# Binder edits against a nuclear transport factor 2 family protein

The target is a nuclear transport factor 2 family protein from Rhodobacterales.

Target sequence: MTGGSDTSAEEARAISQGVLDITGAAYSARDFAAYAPHFVVPGDVHAFGGVRLVKDLADLHDLFMDVAAYFDSIQVTALIRSCISAEFDGPDVIKATHITRMMSGTQLLAPPFPGFSLLRRIDGVWKVSSSQYATDDPKLINALARPAELG

Starting minibinder, the first parent: NEEDENLQMLLDALQDLGRKIMESDLMPHQKWDKLKAIYEITAFSEPHIKNPDIRAEYKEAVEDLEEAMAEVAAQ

In silico complex, binder last:
Amino acid sequence: MTGGSDTSAEEARAISQGVLDITGAAYSARDFAAYAPHFVVPGDVHAFGGVRLVKDLADLHDLFMDVAAYFDSIQVTALIRSCISAEFDGPDVIKATHITRMMSGTQLLAPPFPGFSLLRRIDGVWKVSSSQYATDDPKLINALARPAELG
Amino acid sequence: NEEDENLQMLLDALQDLGRKIMESDLMPHQKWDKLKAIYEITAFSEPHIKNPDIRAEYKEAVEDLEEAMAEVAAQ
Repeated sequence: MTGGSDTSAEEARAISQGVLDITGAAYSARDFAAYAPHFVVPGDVHAFGGVRLVKDLADLHDLFMDVAAYFDSIQVTALIRSCISAEFDGPDVIKATHITRMMSGTQLLAPPFPGFSLLRRIDGVWKVSSSQYATDDPKLINALARPAELG
Repeated sequence: NEEDENLQMLLDALQDLGRKIMESDLMPHQKWDKLKAIYEITAFSEPHIKNPDIRAEYKEAVEDLEEAMAEVAAQ
């Protein structure tokens, strides 16, 4: 049927899963130095109507710290993230969907939440340039996509 | 299998969010923006699904989201 694109999609999923694994482990370890190389700066994060522009490394660090603080507030110790679907959009771009499970030890803290990632290959390294998360948790939305205007 | 379980988990999460959005008192343009995010994830995933029963569920969900988005757009 559509043979050639199956192999390409499998490769795209493996690349996306690898980036999810590395960045998830970086959050679990609270290790920004392990996290930062896998993001394109400037980039952006969307979360259910909120948008956060990540203009430079300092913005990326603020995002990491905000999300880590959210994880600390509910005692997240690990992320289990699974790439669901992925495809290449040219040789240097991947579009992918995933789900995230937030764990405290062996306890699942909330229903898994969906995500979308736009990945770009920069100097041989695949990095997330844009993210979209679907969640109705207002604290998670605020951590990911800090409201742009005064409340 | 694990792939099928993850697909079902993703669809459950997307449909639950869609239902909450439609039942909410959000403004129509706020509903539209959130439904569009759900639609894009659902529709992106559907053609990559190998299990035909699960893919059919995703196709139905895409159609339901298109109808919901059309309803919201008419408000």

All structures and outcomes here come from computed predictions of the interface, not from measurements.

## 1. F to K at position 44

Problem: How does the binder fare with F to K at position 44, in helix 2?

Solution: Predicted binding is greatly reduced. The parent's F44 lies across target strand residues S85, A86, E87, K95, A96 and T97, whereas the variant cannot be placed reliably on the target. Losing the ring and bringing a positive charge near target K95 may both contribute.

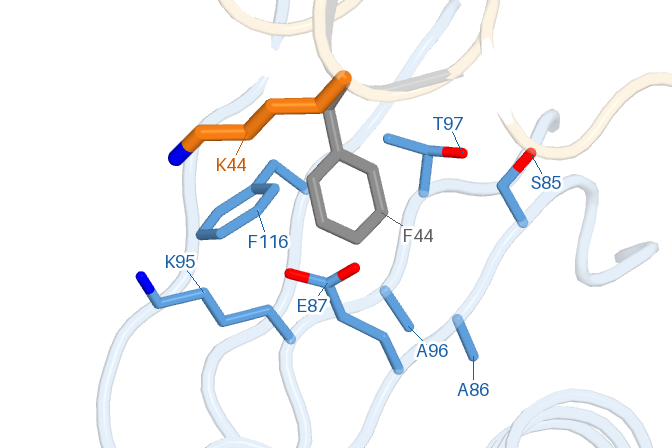
F to K at position 44, overlaid on the parent's pose, with the old side chain gray, the new one orange, and target residues including E87, K95 and T97 blue. Each close-up shows one of several predicted models, with close polar atoms joined by dashes; the description keeps to bonds found in a majority of the models.

## 2. N to V at position 6

Problem: What follows from N to V at position 6, in helix 1?

Solution: The variant scores below the parent. N6 rests against target I84, while valine only grazes S82, I84, I99 and R101. Its short, branched, nonpolar side chain probably fits this partly polar patch less well.

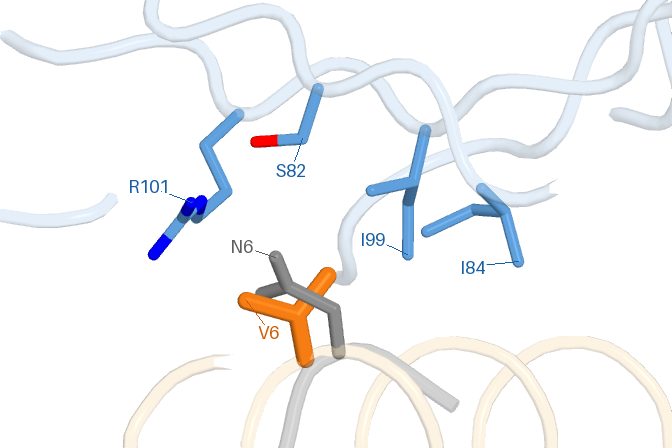
N to V at position 6, with target S82, I84, I99 and R101.

## 3. L to Y at position 17

Problem: What is the effect of L to Y at position 17, in helix 1?

Solution: Computed binding goes down. Tyrosine keeps leucine's contacts with target F48, A134, T135 and D136 and adds a hydrogen bond to the A134 backbone. These contacts do not explain the decline, though the larger ring may be harder to accommodate.

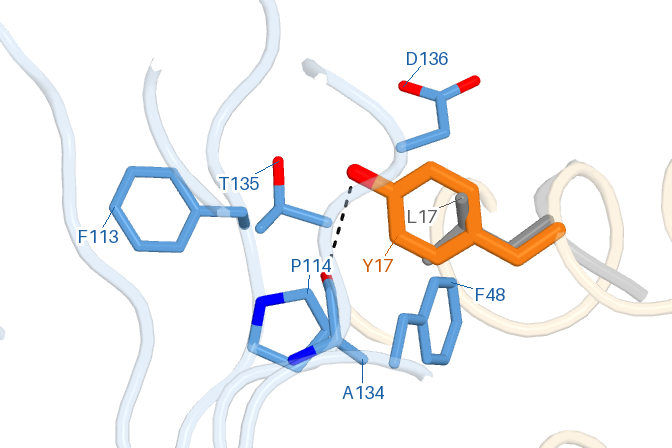
L to Y at position 17, near target F48, A134, T135 and D136.

## 4. F to V at position 44

Problem: How does F to V at position 44 compare with the parent?

Solution: It scores far below the parent. Valine touches target T97 and F116 but gives up the ring's contacts with S85, A86, E87, K95 and A96. It seems too small to cover this surface, despite being nonpolar.

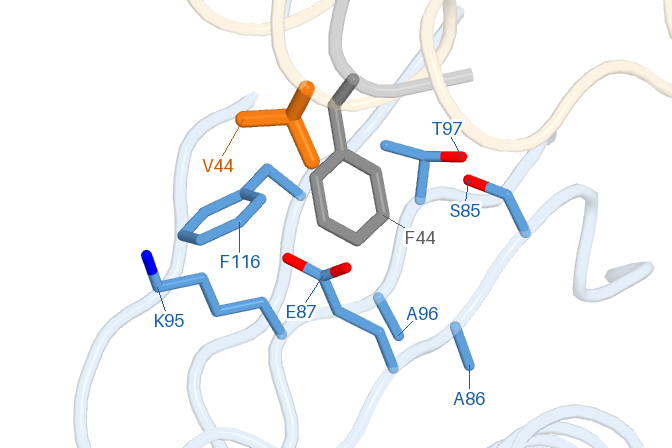
F to V at position 44, beside target S85 to E87, K95 to T97, and F116.

## 5. F to R at position 44

Problem: What happens with F to R at position 44?

Solution: The variant is expected to be a much weaker binder. No dependable bound arrangement emerges, so arginine's contacts are unknown. Its flexible, charged side chain is presumably a poor substitute for an aromatic ring lying on the target's strands.

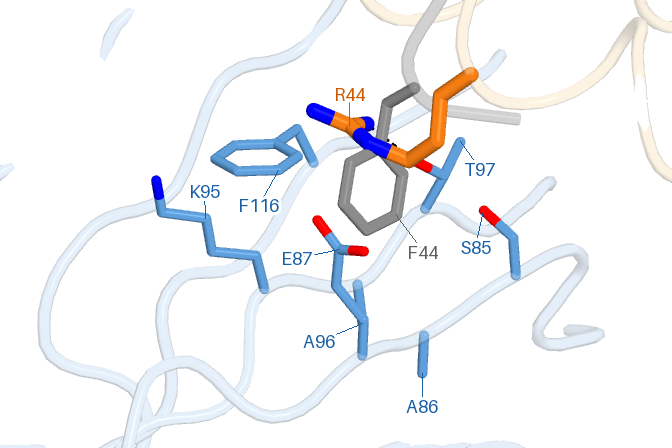
F to R at position 44, with target residues including E87, K95 and T97.

## 6. H to F at position 48

Problem: What does H to F at position 48, in the binder's helix 2, do?

Solution: The edit is predicted to diminish binding. Both rings contact target S85 and E87, but only histidine forms a hydrogen bond with E87. Phenylalanine has no polar ring atoms to offer that carboxylate, which likely accounts for the difference.

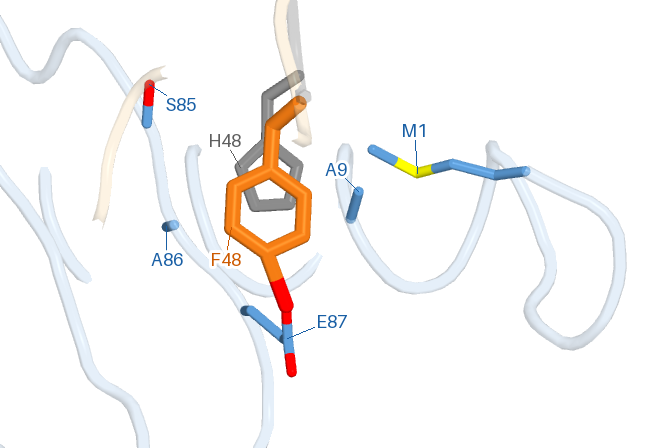
H to F at position 48 of the binder, near target S85, A86 and E87.

## 7. I to R at position 41

Problem: How does the design respond to I to R at position 41, in helix 2?

Solution: Computed binding goes down sharply. I41 sits against target T97, P114 and G115, and with arginine the binder's placement becomes uncertain. A long, charged side chain probably finds neither room nor a suitable partner here.

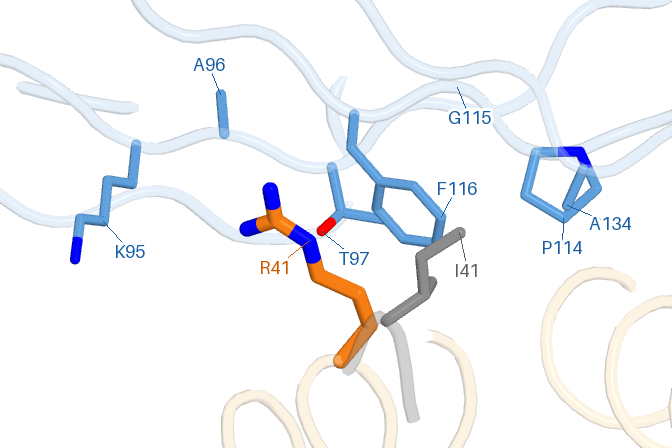
I to R at position 41, among target residues including T97, P114 and G115.

## 8. F to L at position 44

Problem: Where does F to L at position 44 leave the design?

Solution: Predicted binding is heavily reduced. Leucine retains contact with target E87, K95, A96 and T97 but misses S85 and A86. Taken with the lysine, valine and arginine variants, this suggests that the site needs phenylalanine's broad, flat shape as well as its nonpolar character.

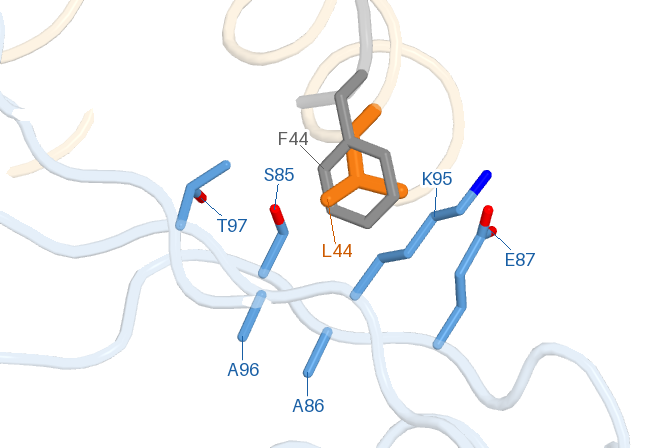
F to L at position 44, with target S85 to E87 and K95 to T97.

## 9. K to Y at position 34

Problem: What comes of K to Y at position 34, in helix 2?

Solution: This variant is expected to be a weaker binder. K34 leans on target F48 and donates a hydrogen bond to its backbone. Tyrosine touches target F48 and G49 but lacks that bond, and the added contact apparently does not compensate.

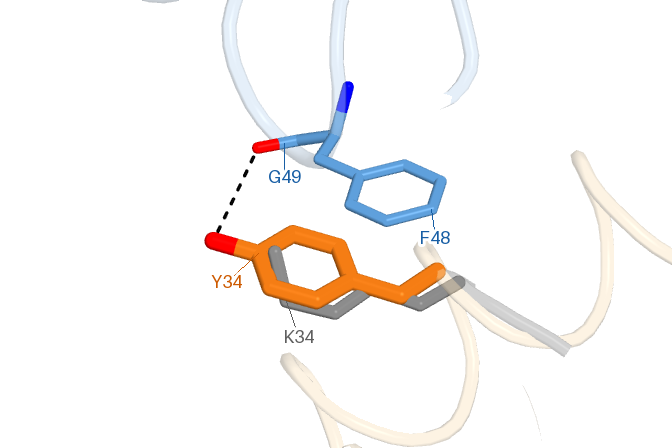
K to Y at position 34, beside target F48 and G49.

## 10. K to D at position 20

Problem: How does K to D at position 20, in helix 1, affect the prediction?

Solution: The variant scores far below the parent. K20 forms a salt bridge with D136 in a target loop, whereas aspartate puts a negative charge beside that same carboxylate. Exchanging attraction for repulsion is the likely cause.

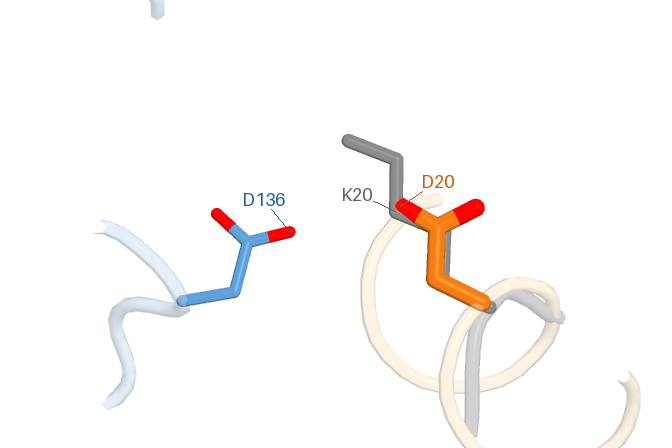
K to D at position 20, with target D136.

## 11. M to F at position 9

Problem: What is the outcome of M to F at position 9, in helix 1?

Solution: The edit is predicted to diminish binding greatly. M9 nestles against target I99, R101 and P112, while the variant yields no trustworthy model of the complex. Methionine can bend to follow an uneven surface, where a rigid ring may clash.

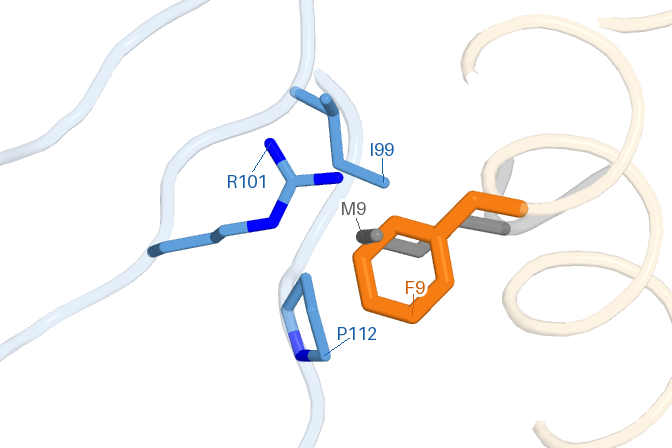
M to F at position 9, next to target I99, R101 and P112.

## 12. V to A at position 72

Problem: How does the binder fare with V to A at position 72, in helix 3?

Solution: Predicted binding is essentially unchanged. Neither residue makes lasting contact with the target, so the smaller side chain presumably leaves the interface alone. The starting design remains the parent.

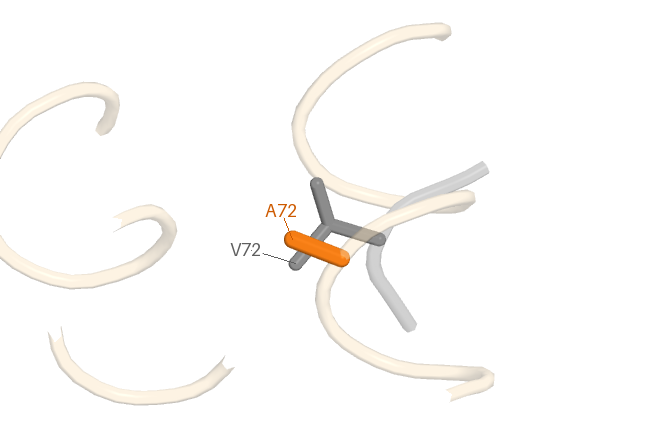
V to A at position 72, with no target residue near enough to show.

## 13. A to M at position 37

Problem: What follows from A to M at position 37, in helix 2?

Solution: Computed binding goes up by a large margin. Alanine reaches only target F48, while methionine also meets H46, A47, Q132 and A134. The longer, flexible side chain appears to fill space that alanine leaves empty, outweighing the loss of binder K34's hydrogen bond to the target F48 backbone. This variant becomes the parent.

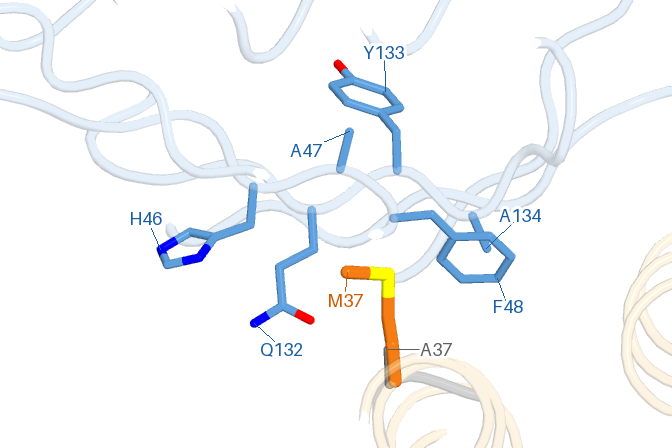
A to M at position 37, with target H46 to F48 and Q132 to A134.

## 14. I to S at position 41

Problem: With M37 in the parent, what does I to S at position 41 do?

Solution: Predicted binding is sharply reduced. Isoleucine presses against target T97 and P114, but serine only brushes T97 and F116. Binder M37 also loses contact with target A134. Together with the arginine variant, this points to a need for moderate nonpolar bulk at position 41.

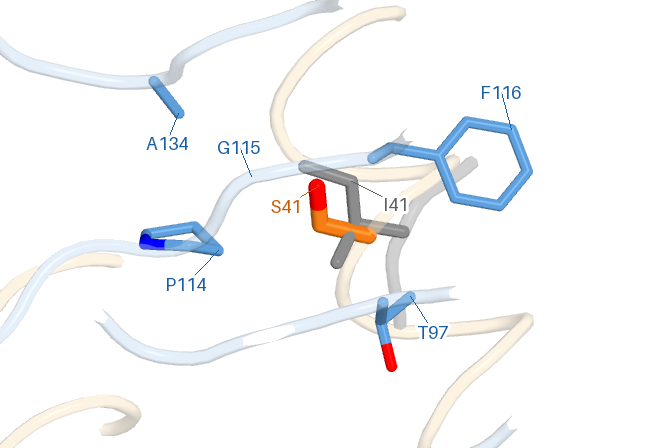
I to S at position 41, near target T97, P114, F116 and A134.

## 15. D to S at position 33

Problem: What is the effect of D to S at position 33, in helix 2?

Solution: The variant scores about level with the parent, and the edit is not kept. Although it neighbors binder K34, position 33 has no consistent target contact with either side chain, so its charge seems to matter little.

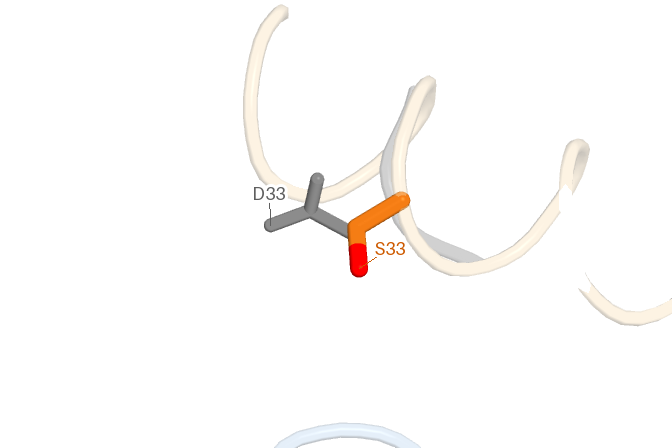
D to S at position 33, with no target residue within drawing range.

## 16. L to H at position 10

Problem: How does L to H at position 10, in helix 1, compare with the parent?

Solution: The edit is predicted to boost binding and is carried forward. Histidine contacts target I84, I99 and P114, just as leucine does, while elsewhere binder E3 gains a salt bridge with target R13. The local contacts do not explain the gain, though a small shift of helix 1 might favor the new charge pair.

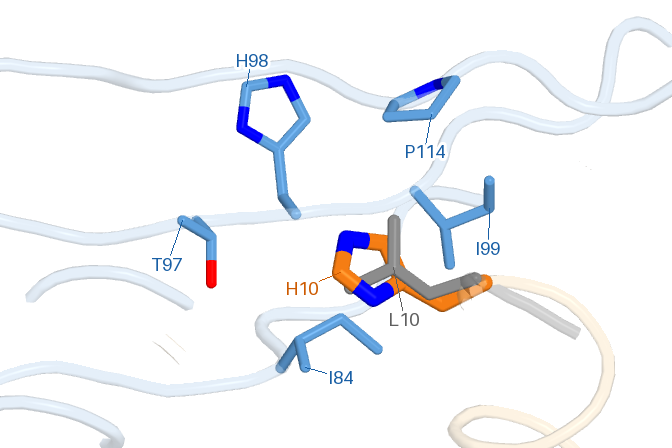
L to H at position 10, among target residues including I84, I99 and P114.

## The best design

The best design combines A to M at position 37 with L to H at position 10. It is expected to be a far stronger binder than the start, and its interface is predicted with confidence.

Final sequence: NEEDENLQMHLDALQDLGRKIMESDLMPHQKWDKLKMIYEITAFSEPHIKNPDIRAEYKEAVEDLEEAMAEVAAQ

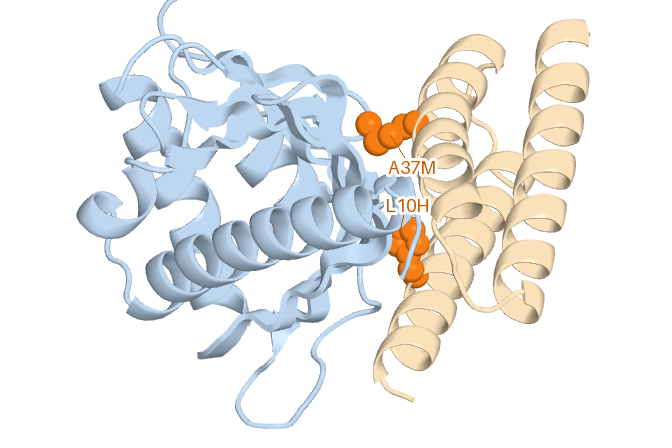
The final complex, with the target pale blue, the binder pale orange, and the changed binder side chains H10 and M37 as orange spheres.

## What this target wants from a binder

The predictions favor a closely fitted, largely nonpolar face on helix 2. Position 44 does best with phenylalanine spanning target S85 to E87 and K95 to T97. Position 41 suits isoleucine against target T97 and P114, and position 37 favors methionine's reach toward target H46, F48 and Q132. On helix 1, flexible M9 and compact L17 are preferred to the aromatic replacements tried, while histidine scores above leucine at position 10 for less certain reasons.

Around this core, the predictions favor matched polar groups: a positive charge at binder position 20 for target D136, and a hydrogen bond donor at binder position 48 for target E87. Asparagine suits position 6, where it bonds to target S82 and R101 in the final model. Binder E3 and K50 also pair with target R13 and E10, respectively, though no variant tests them directly.

The edits to avoid, by these predictions, are smaller or charged side chains at 41 and 44, a negative charge at 20, nonpolar replacements at 6 and 48, and bulky rings at 9, 17 and 34. The edits at 33 and 72, which lack lasting target contacts, make little predicted difference.